The target is a C1q domain-containing protein from pufferfish (Tetraodontidae), possibly a single domain of it. The site is formed mostly by loops, which present hydrophobic side chains among small polar ones, together with lysines from neighbouring strands. The binder is a 115-residue nanobody. All structures and outcomes described here are model predictions, not experimental measurements.

Target sequence: AQFFRACGWTLNSCHVEVWCLFPTGVLFTAVLQTGGNVGPFQGDTTLIFNRAITNVGEAYDISTGLFKAPVTGYYCFSFSYQADKREQSGLTLMKNSEAIVKAFNSNKPGSQHVDNASSTACLELQQGDKVSVVLPNGCHVCGIGGTTSFTGFLISKA

Starting nanobody: QVQLQESGGGLVQAGGSLRLSCAASGSTVSTNIVTWYRQAPGKQREWVATMLENGNAYYASSVEGRFTLSRDNAKNTVYLQMNSLKPEDTAVYYCNLYKGDKHYWGQGTQVTVSS

Folding the sequences together gives this model.
């Protein structure tokens, strides 16, 4: 039997199976490219990573800030941000309406710090599930120089 | 059926201003994400600005401080106020509305900035 959507052999007669996957085409890295800091906003606000560095499979939408899973499977997502002001900073990774992982900094007044933070989660998604990054009420992140980014990719179909 | 009609384009001298309108029918602008893009001859389409459902707006670095989004819910219209226009702003400007996992596009309005 042939099981090729990926390069591979089956182990049915004492042969070792060697598998290579054809690219399924779900991988993105996007950055904020605005003109300065993003936020603070009133209310939790979906971040729009408006400049795609890569967007294989076109599953990340740079106009809405939403990743939509094109297939049911296991995915990995990571965000990273820089903050260069004394105001609070932070981001939350969302699956649909559910908060998954967060990162934040509460800087003290008078600090001259540039802060960096990140968070990563691997998730099982159903086709059509949405993943996004939310800027919480009153928080900011740096929106220039590619210092705030969002990456996701399909690990395997379920 | 969602339809978008852009208007307000035209010829303007550098340093001048224009206000673009994106009027929607078949959907409401206040419950959907509305985005402006532009495309200059021979170039790829460029994101300009996005208004989220909650009214917060994002701008490309090339237009930040010069362009402002607003909306009029009674007229179901999003506006792009373009100030301090430069020749580099010359393009066809397109409105996009995101609803129901679909993008809806207008036909575009030409903006030409002469020096």
């Amino acid at each position: 039997a042939q099981f090729f959507r990926a390069c591979g052999w089956t182990l049915n007669s004492c042969h070792v199976e060697v598998w290579c996957l054809f690219p399924t085409g779900v991988l993105f890295t996007a950055v904020l490219q605005t003109g300065g800091n993003v936020g603070p906003f009133q209310g939790d606000t979906t971040l729009i990573f408006n400049r795609a560095i890569t967007n294989v499979g076109e599953a990340y939408d740079i106009s809405t800030g939403l990743f939509k899973a094109p297939v049911t499977g296991y995915y990995c997502f990571s965000f990273s941000y820089q903050a260069d002001k004394r105001e609070q900073s932070g981001l939350t990774l969302m699956k649909n309406s559910e908060a998954i992982v967060k990162a934040f900094n509460s800087n003290k007044p008078g600090s001259q710090h540039v802060d960096n933070a990140s968070s990563t989660a691997c998730l099982e998604l159903q086709q059509g599930d949405k993943v996004s990054v939310v800027l919480p009420n009153g928080c900011h992140v740096c929106g220039i120089g590619g210092t705030t980014s969002f990456t996701g990719f399909l690990i395997s179909k379920a | 059926q969602v339809q978008l009609q852009e208007s307000g384009g035209g010829l303007v001298q550098a340093g001048g201003s224009l206000r673009l309108s994106c009027a929607a029918s078949g959907s409401t602008v206040s419950t959907n994400i509305v985005t402006w893009y532009r495309q200059a001859p021979g170039k790829q389409r460029e994101w300009v600005a996005t208004m989220l459902e909650n009214g917060n707006a994002y701008y490309a670095s090339s237009v930040e401080g010069r362009f402002t989004l607003s909306r009029d819910n009674a007229k179901n219209t999003v506006y792009l106020q373009m100030n301090s226009l430069k020749p580099e702003d010359t393009a066809v400007y397109y409105c996009n509305l995101y609803k129901g996992d679909k993008h809806y596009w207008g036909q575009g309005t030409q903006v030409t900035v002469s020096s």

Residues are numbered sequentially along each chain, not by an antibody scheme. In the starting model, the binder's CDR2 lies against target V38, F41 and T45 to I48, while CDR1 and the framework meet target N50, S63 and T64. CDR3 reaches target D61, T64, L66, K68 and K130. Each mutant is made from the working design, the best so far, and compared with it. All mutations are in the binder.

As a result of Y98→L, much of the predicted affinity is lost. In CDR3, Y98 rests against target T64 and L66, and the mutant cannot be placed on the target with confidence. Leucine is hydrophobic but shorter, and may not replace the ring's broad face.

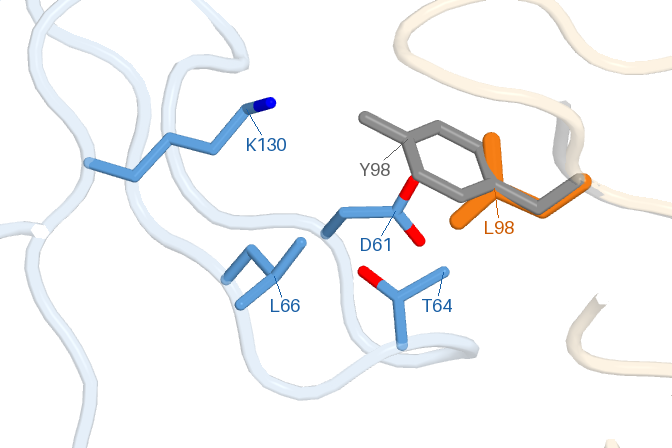
Y98→L laid onto the earlier pose near target D61, T64, L66 and K130, with the old side chain gray, the new one orange and target residues blue. These views use one predicted model apiece and draw its polar contacts as dashes; a bond that most other predictions lack is treated as absent in the text.

With Y59→T, predicted binding comes out about equal to that of the working design. This CDR2 tyrosine only grazes target Q33 and T34, so little seems to be lost when threonine makes no lasting contact. Binder N56 gains packing against target T45, but the mutation is not kept.

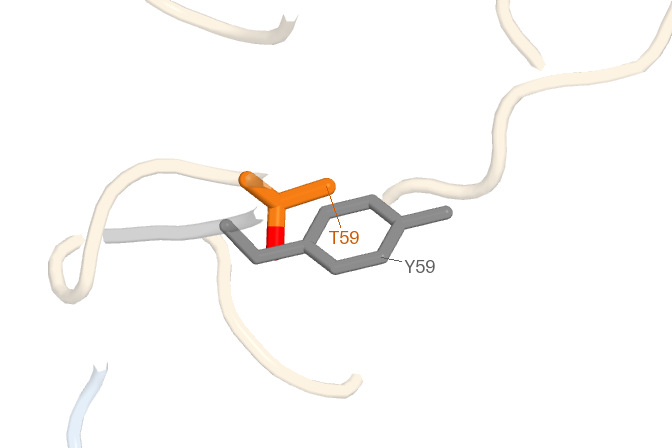
Y59→T, with no target residue close enough to be drawn.

The predicted outcome for A57→P is a loss. A57 in CDR2 has no persistent target contact, and the mutant's pose is uncertain. Proline may distort the backbone between binder N56 and Y58, which both touch the target.

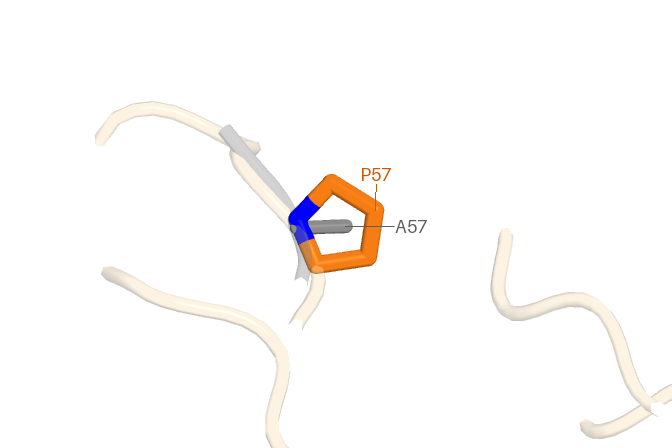
A57→P, with no target residue near enough to appear.

When Y98→R is introduced, predicted affinity falls sharply. The tyrosine's packing on target T64 and L66 gives way to an unreliable pose. Arginine has length but, like leucine, lacks an aromatic ring, and its charge may sit poorly near target K130.

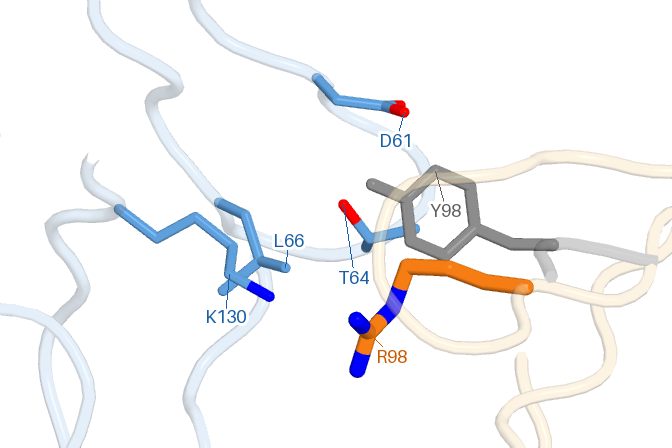
Y98→R beside target D61, T64, L66 and K130.

The D101→N, H103→N mutant is expected to lose much of its affinity. In CDR3, D101 forms salt bridges with target K68 and K130, and H103 hydrogen-bonds to target D61. No dependable pose emerges for the mutant. Removing the negative charge is a plausible cause, though this pair cannot separate the two mutations.

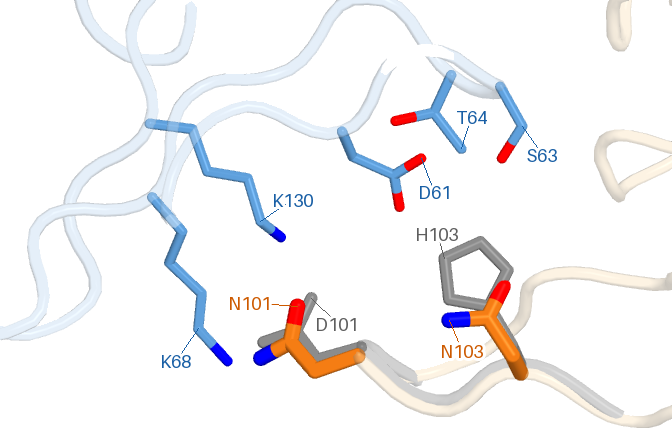
D101→N and H103→N laid onto the earlier pose near target D61, S63, T64, K68 and K130.

After L52→K and K99→S, the binder likely binds far more loosely, and its placement becomes uncertain. L52 in CDR2 lies against target I48, whereas K99 in CDR3 has no stable contact. A charged lysine may be a poor partner for the isoleucine, but either mutation could contribute.

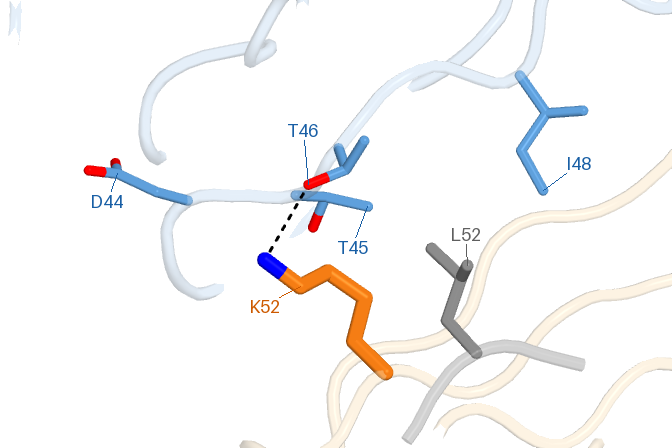
L52→K beside target D44, T45, T46 and I48.

As a result of T31→D and I33→P in CDR1, predicted affinity is lost. T31 makes no regular contact, I33 packs against target T64, and the mutant has no well-defined pose. Proline could disturb that packing or the loop's shape, although the added charge cannot be excluded.

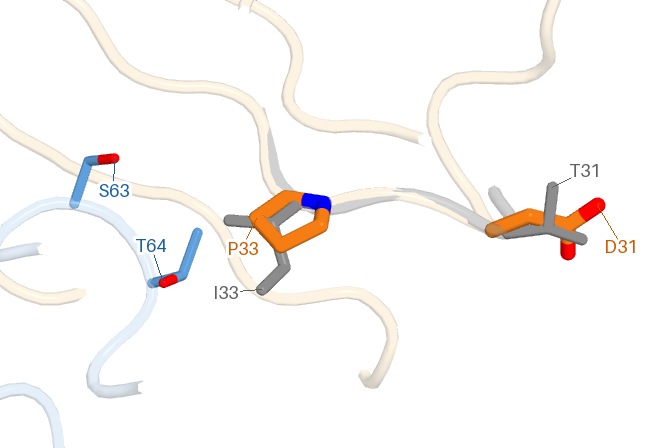
I33→P and T31→D near target S63 and T64.

With L52→M and K99→S, predicted binding comes out stronger, and this mutant becomes the working design. M52 packs against target I48 as leucine did, and S99, like the lysine, has no lasting contact. The contacts do not explain the gain or assign it to either mutation. However, the earlier L52→K mutant also carried S99, so the two differ only at position 52, where uncharged, hydrophobic methionine evidently suits I48 better than lysine.

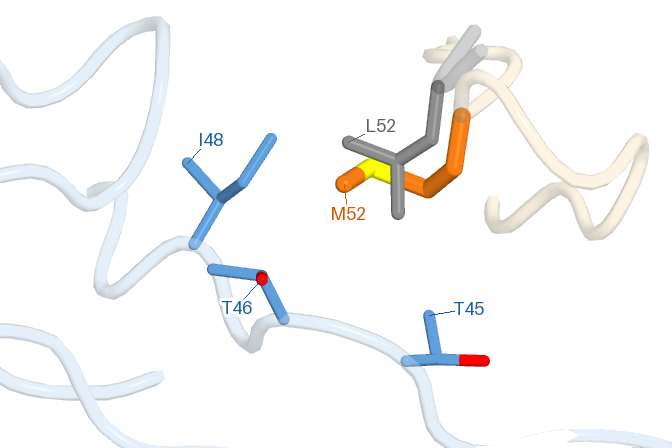
L52→M beside target T45, T46 and I48.

The predicted outcome for D101→Y is a large loss. Tyrosine cannot reproduce the aspartate's salt bridges to target K68 and K130, and the mutant is not confidently positioned. This single mutation shows that the position matters, probably through charge, size or both.

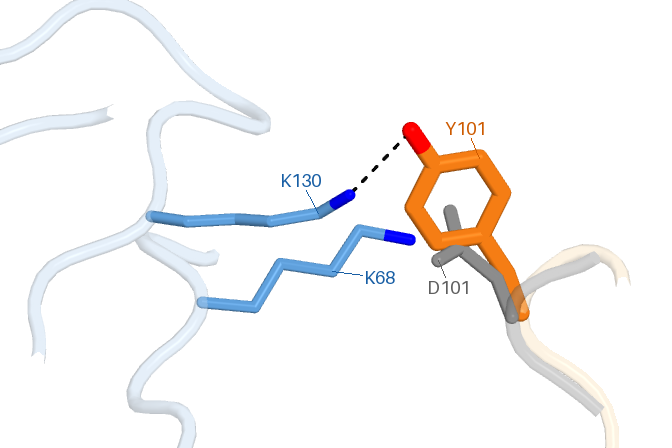
D101→Y beside target K68 and K130.

When A57→V and D101→W are introduced, predicted affinity drops steeply and no reliable pose remains. A57 only brushes target F41 in the working design, while D101 pairs with target K68 and K130. Tryptophan, like tyrosine, is bulky and neutral and may account for the loss, but the valine's effect is not isolated.

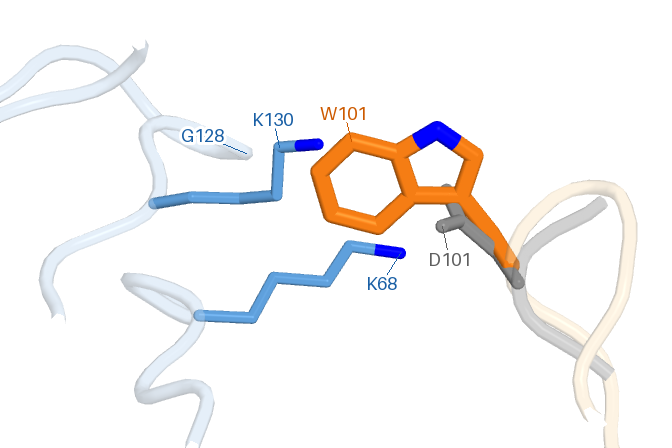
D101→W near target K68, G128 and K130.

The M52→R, D101→E mutant is also expected to bind far more weakly. M52 contacts target I48 and D101 the target lysines, but the mutant's placement is unclear. Arginine again brings a charge to the isoleucine, while glutamate keeps the negative charge on a longer side chain. Either could be responsible, so glutamate's own effect remains unknown.

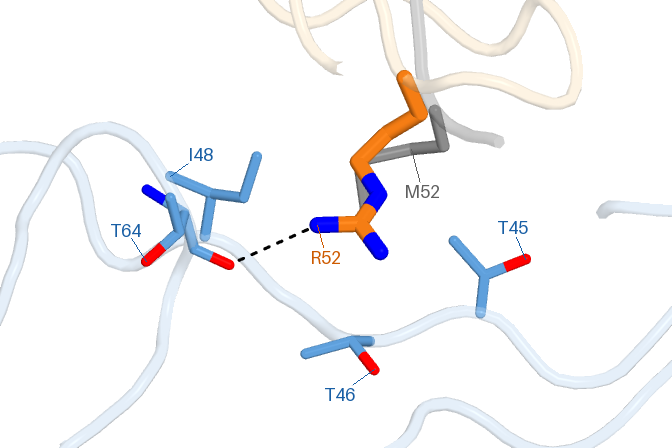
M52→R beside target T45, T46, I48 and T64.

After M52→V, the binder likely binds as before. Valine still packs against target I48, although binder E64 loses its contact with target G35. Hydrophobic character appears to matter more than length here. The working design retains M52.

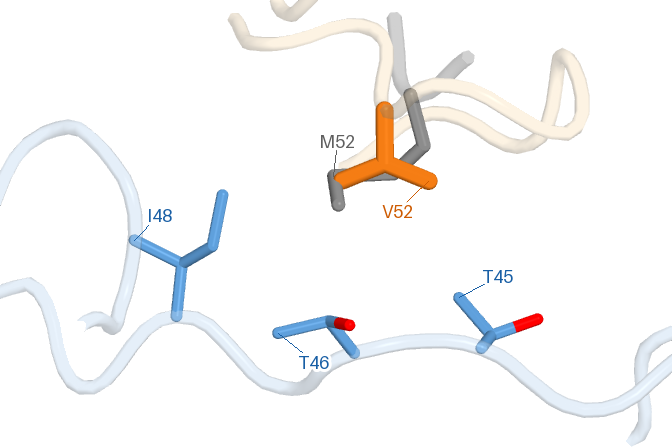
M52→V beside target T45, T46 and I48.

As a result of Y58→M, predicted affinity is gained by a wide margin, and the mutation is carried forward. In the working design, this CDR2 tyrosine lies against target F41 and I48, whereas methionine contacts V38, L47 and I48. Binder T35 and Y37 also gain packing on target S63, and T35 a hydrogen bond to its backbone. The flexible side chain may fit this aliphatic patch better than a rigid ring, letting the rest of the binder settle closer.

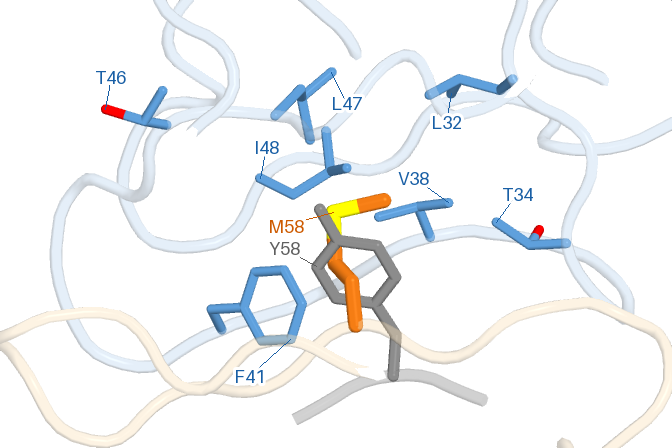
Y58→M among target L32, T34, V38, F41, T46, L47 and I48.

With N56→W, predicted binding comes out much weaker. N56 in CDR2 packs against target F41 and hydrogen-bonds to T45 and the Q42 backbone. Tryptophan spreads over target V38, F41, T45, L47 and I48 but makes neither bond. Binder W47 and Y37 gain contacts with target S63, and M58 with target N50. Meanwhile, W47 leaves target I48, and binder N54 and T35 lose their bonds to the backbone of target D44 and S63, respectively. The wider hydrophobic contact apparently does not compensate for the disrupted polar network.

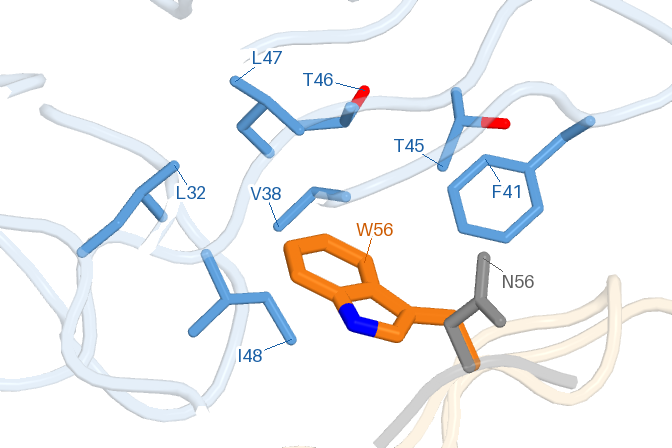
N56→W, with the old binder laid onto the new pose, near target V38, F41, T45, L47 and I48.

The predicted outcome for T50→A is a gain, and this mutant becomes the working design. T50 in CDR2 packs against target I48 and hydrogen-bonds to the S63 backbone, while alanine only skims I48. However, framework Y37 gains a hydrogen bond to target S63, and W47 one to the backbone of target I62. Binder M52 shifts from target T46 to T45, and Y98 loses contact with target L66. The smaller residue may leave room for the framework to engage more favorably.

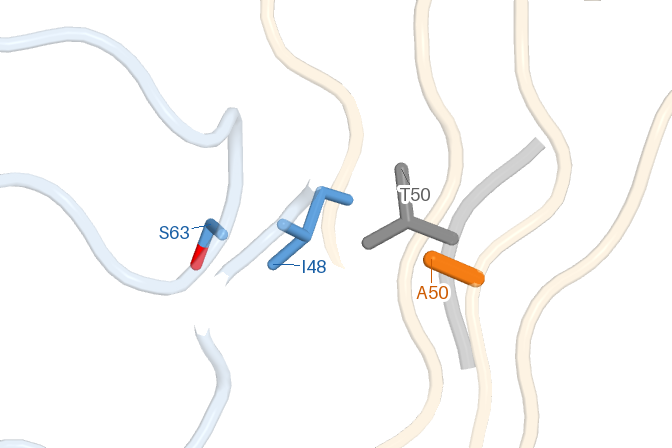
T50→A beside target I48 and S63.

When H103→N is introduced, predicted affinity holds. Asparagine preserves the hydrogen bond to target D61. Binder Y37 gains contacts with target I62 and the S63 backbone, and Y98 regains target L66, without a clear net benefit, so H103 stays. This tolerance points to D101→N as the cause of the earlier paired loss, though the background has since changed.

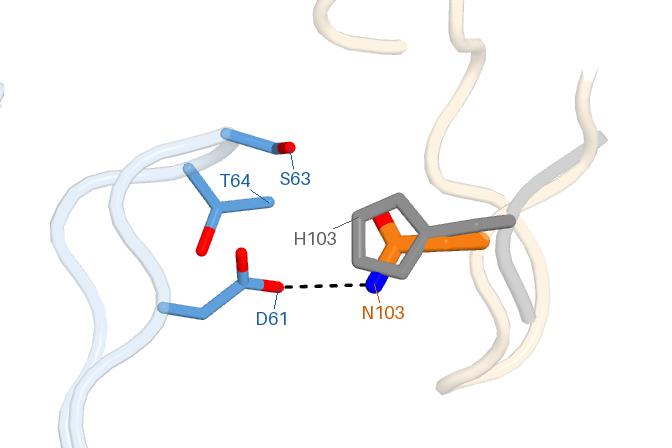
H103→N beside target D61, S63 and T64.

The A50→P, D101→I mutant is expected to lose a great deal of affinity. Proline packs against target I48, which alanine scarcely reaches, but isoleucine gives up the salt bridge to target K130 and finds no other steady partner. Binder T35, W47 and M58 also lose contacts with target S63, I62 and L47, respectively. The result fits the other D101 substitutions, though proline may contribute.

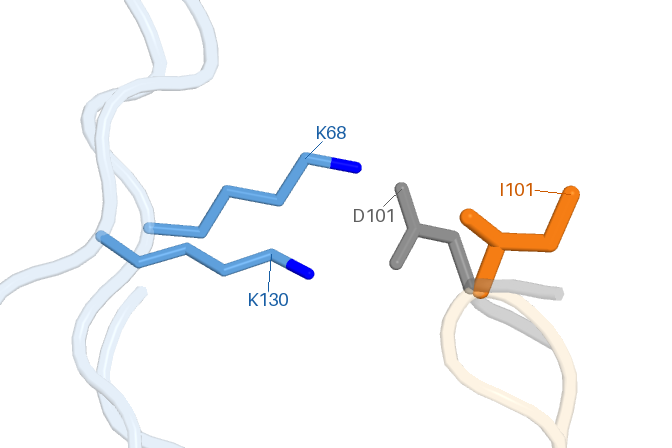
D101→I near target K68 and K130.

After I33→T, the binder likely binds about as well as before. Threonine, also β-branched, rests against target T64 as isoleucine does, suggesting that this contact tolerates some polarity. The mutation is not kept.

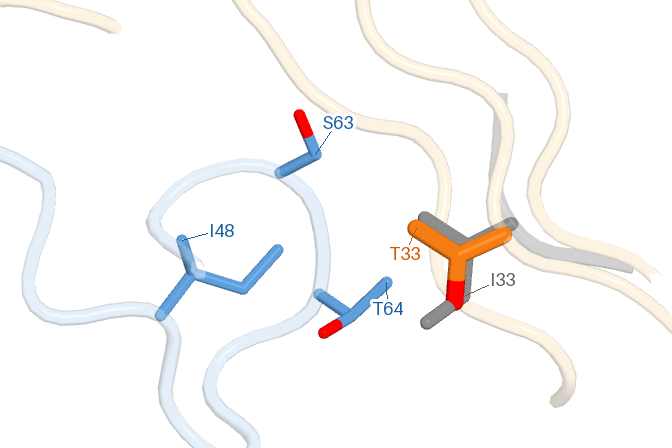
I33→T near target I48, S63 and T64.

The best design overall carries T50→A, L52→M, Y58→M and K99→S. It is predicted to bind far better than the starting nanobody, with a confidently modelled interface.

Final nanobody: QVQLQESGGGLVQAGGSLRLSCAASGSTVSTNIVTWYRQAPGKQREWVAAMMENGNAMYASSVEGRFTLSRDNAKNTVYLQMNSLKPEDTAVYYCNLYSGDKHYWGQGTQVTVSS

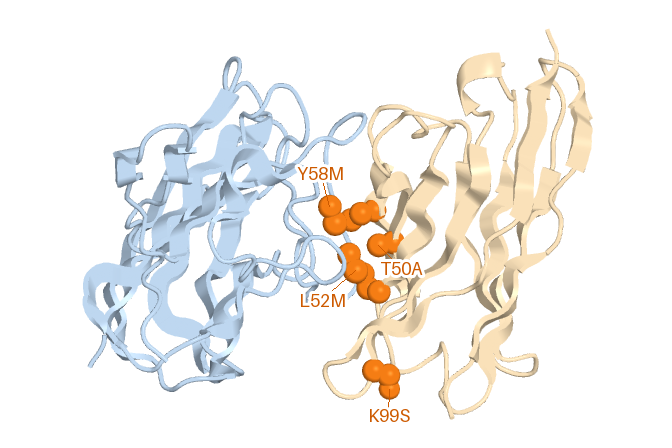
The final complex, with the target pale blue, the binder pale orange and the side chains that differ from the start as orange spheres.

The predictions favor a binder that covers the target's V38, L47 and I48 patch with moderately sized hydrophobic side chains: methionine at binder position 58, methionine or valine at 52, and a small alanine at 50. Around this patch, they favor hydrogen bonds from binder N54 and N56 to the target's Q42 to T45 loop, and from binder T35, Y37 and W47 to target I62 and S63. Framework S61 and E64 add bonds to the backbone of target Q33 and G35, though neither was varied. In CDR3, the models prefer tyrosine at 98 against target T64, aspartate at 101 facing target K130, and a hydrogen-bonding histidine or asparagine at 103 beside target D61. Binder positions 33 and 59 tolerate threonine.

The predictions disfavor tryptophan at 56, leucine or arginine at 98, proline at 57 and a positive charge at 52. Every mutant that replaces D101 or introduces a proline is also predicted to bind more weakly, although most of these carry a second mutation.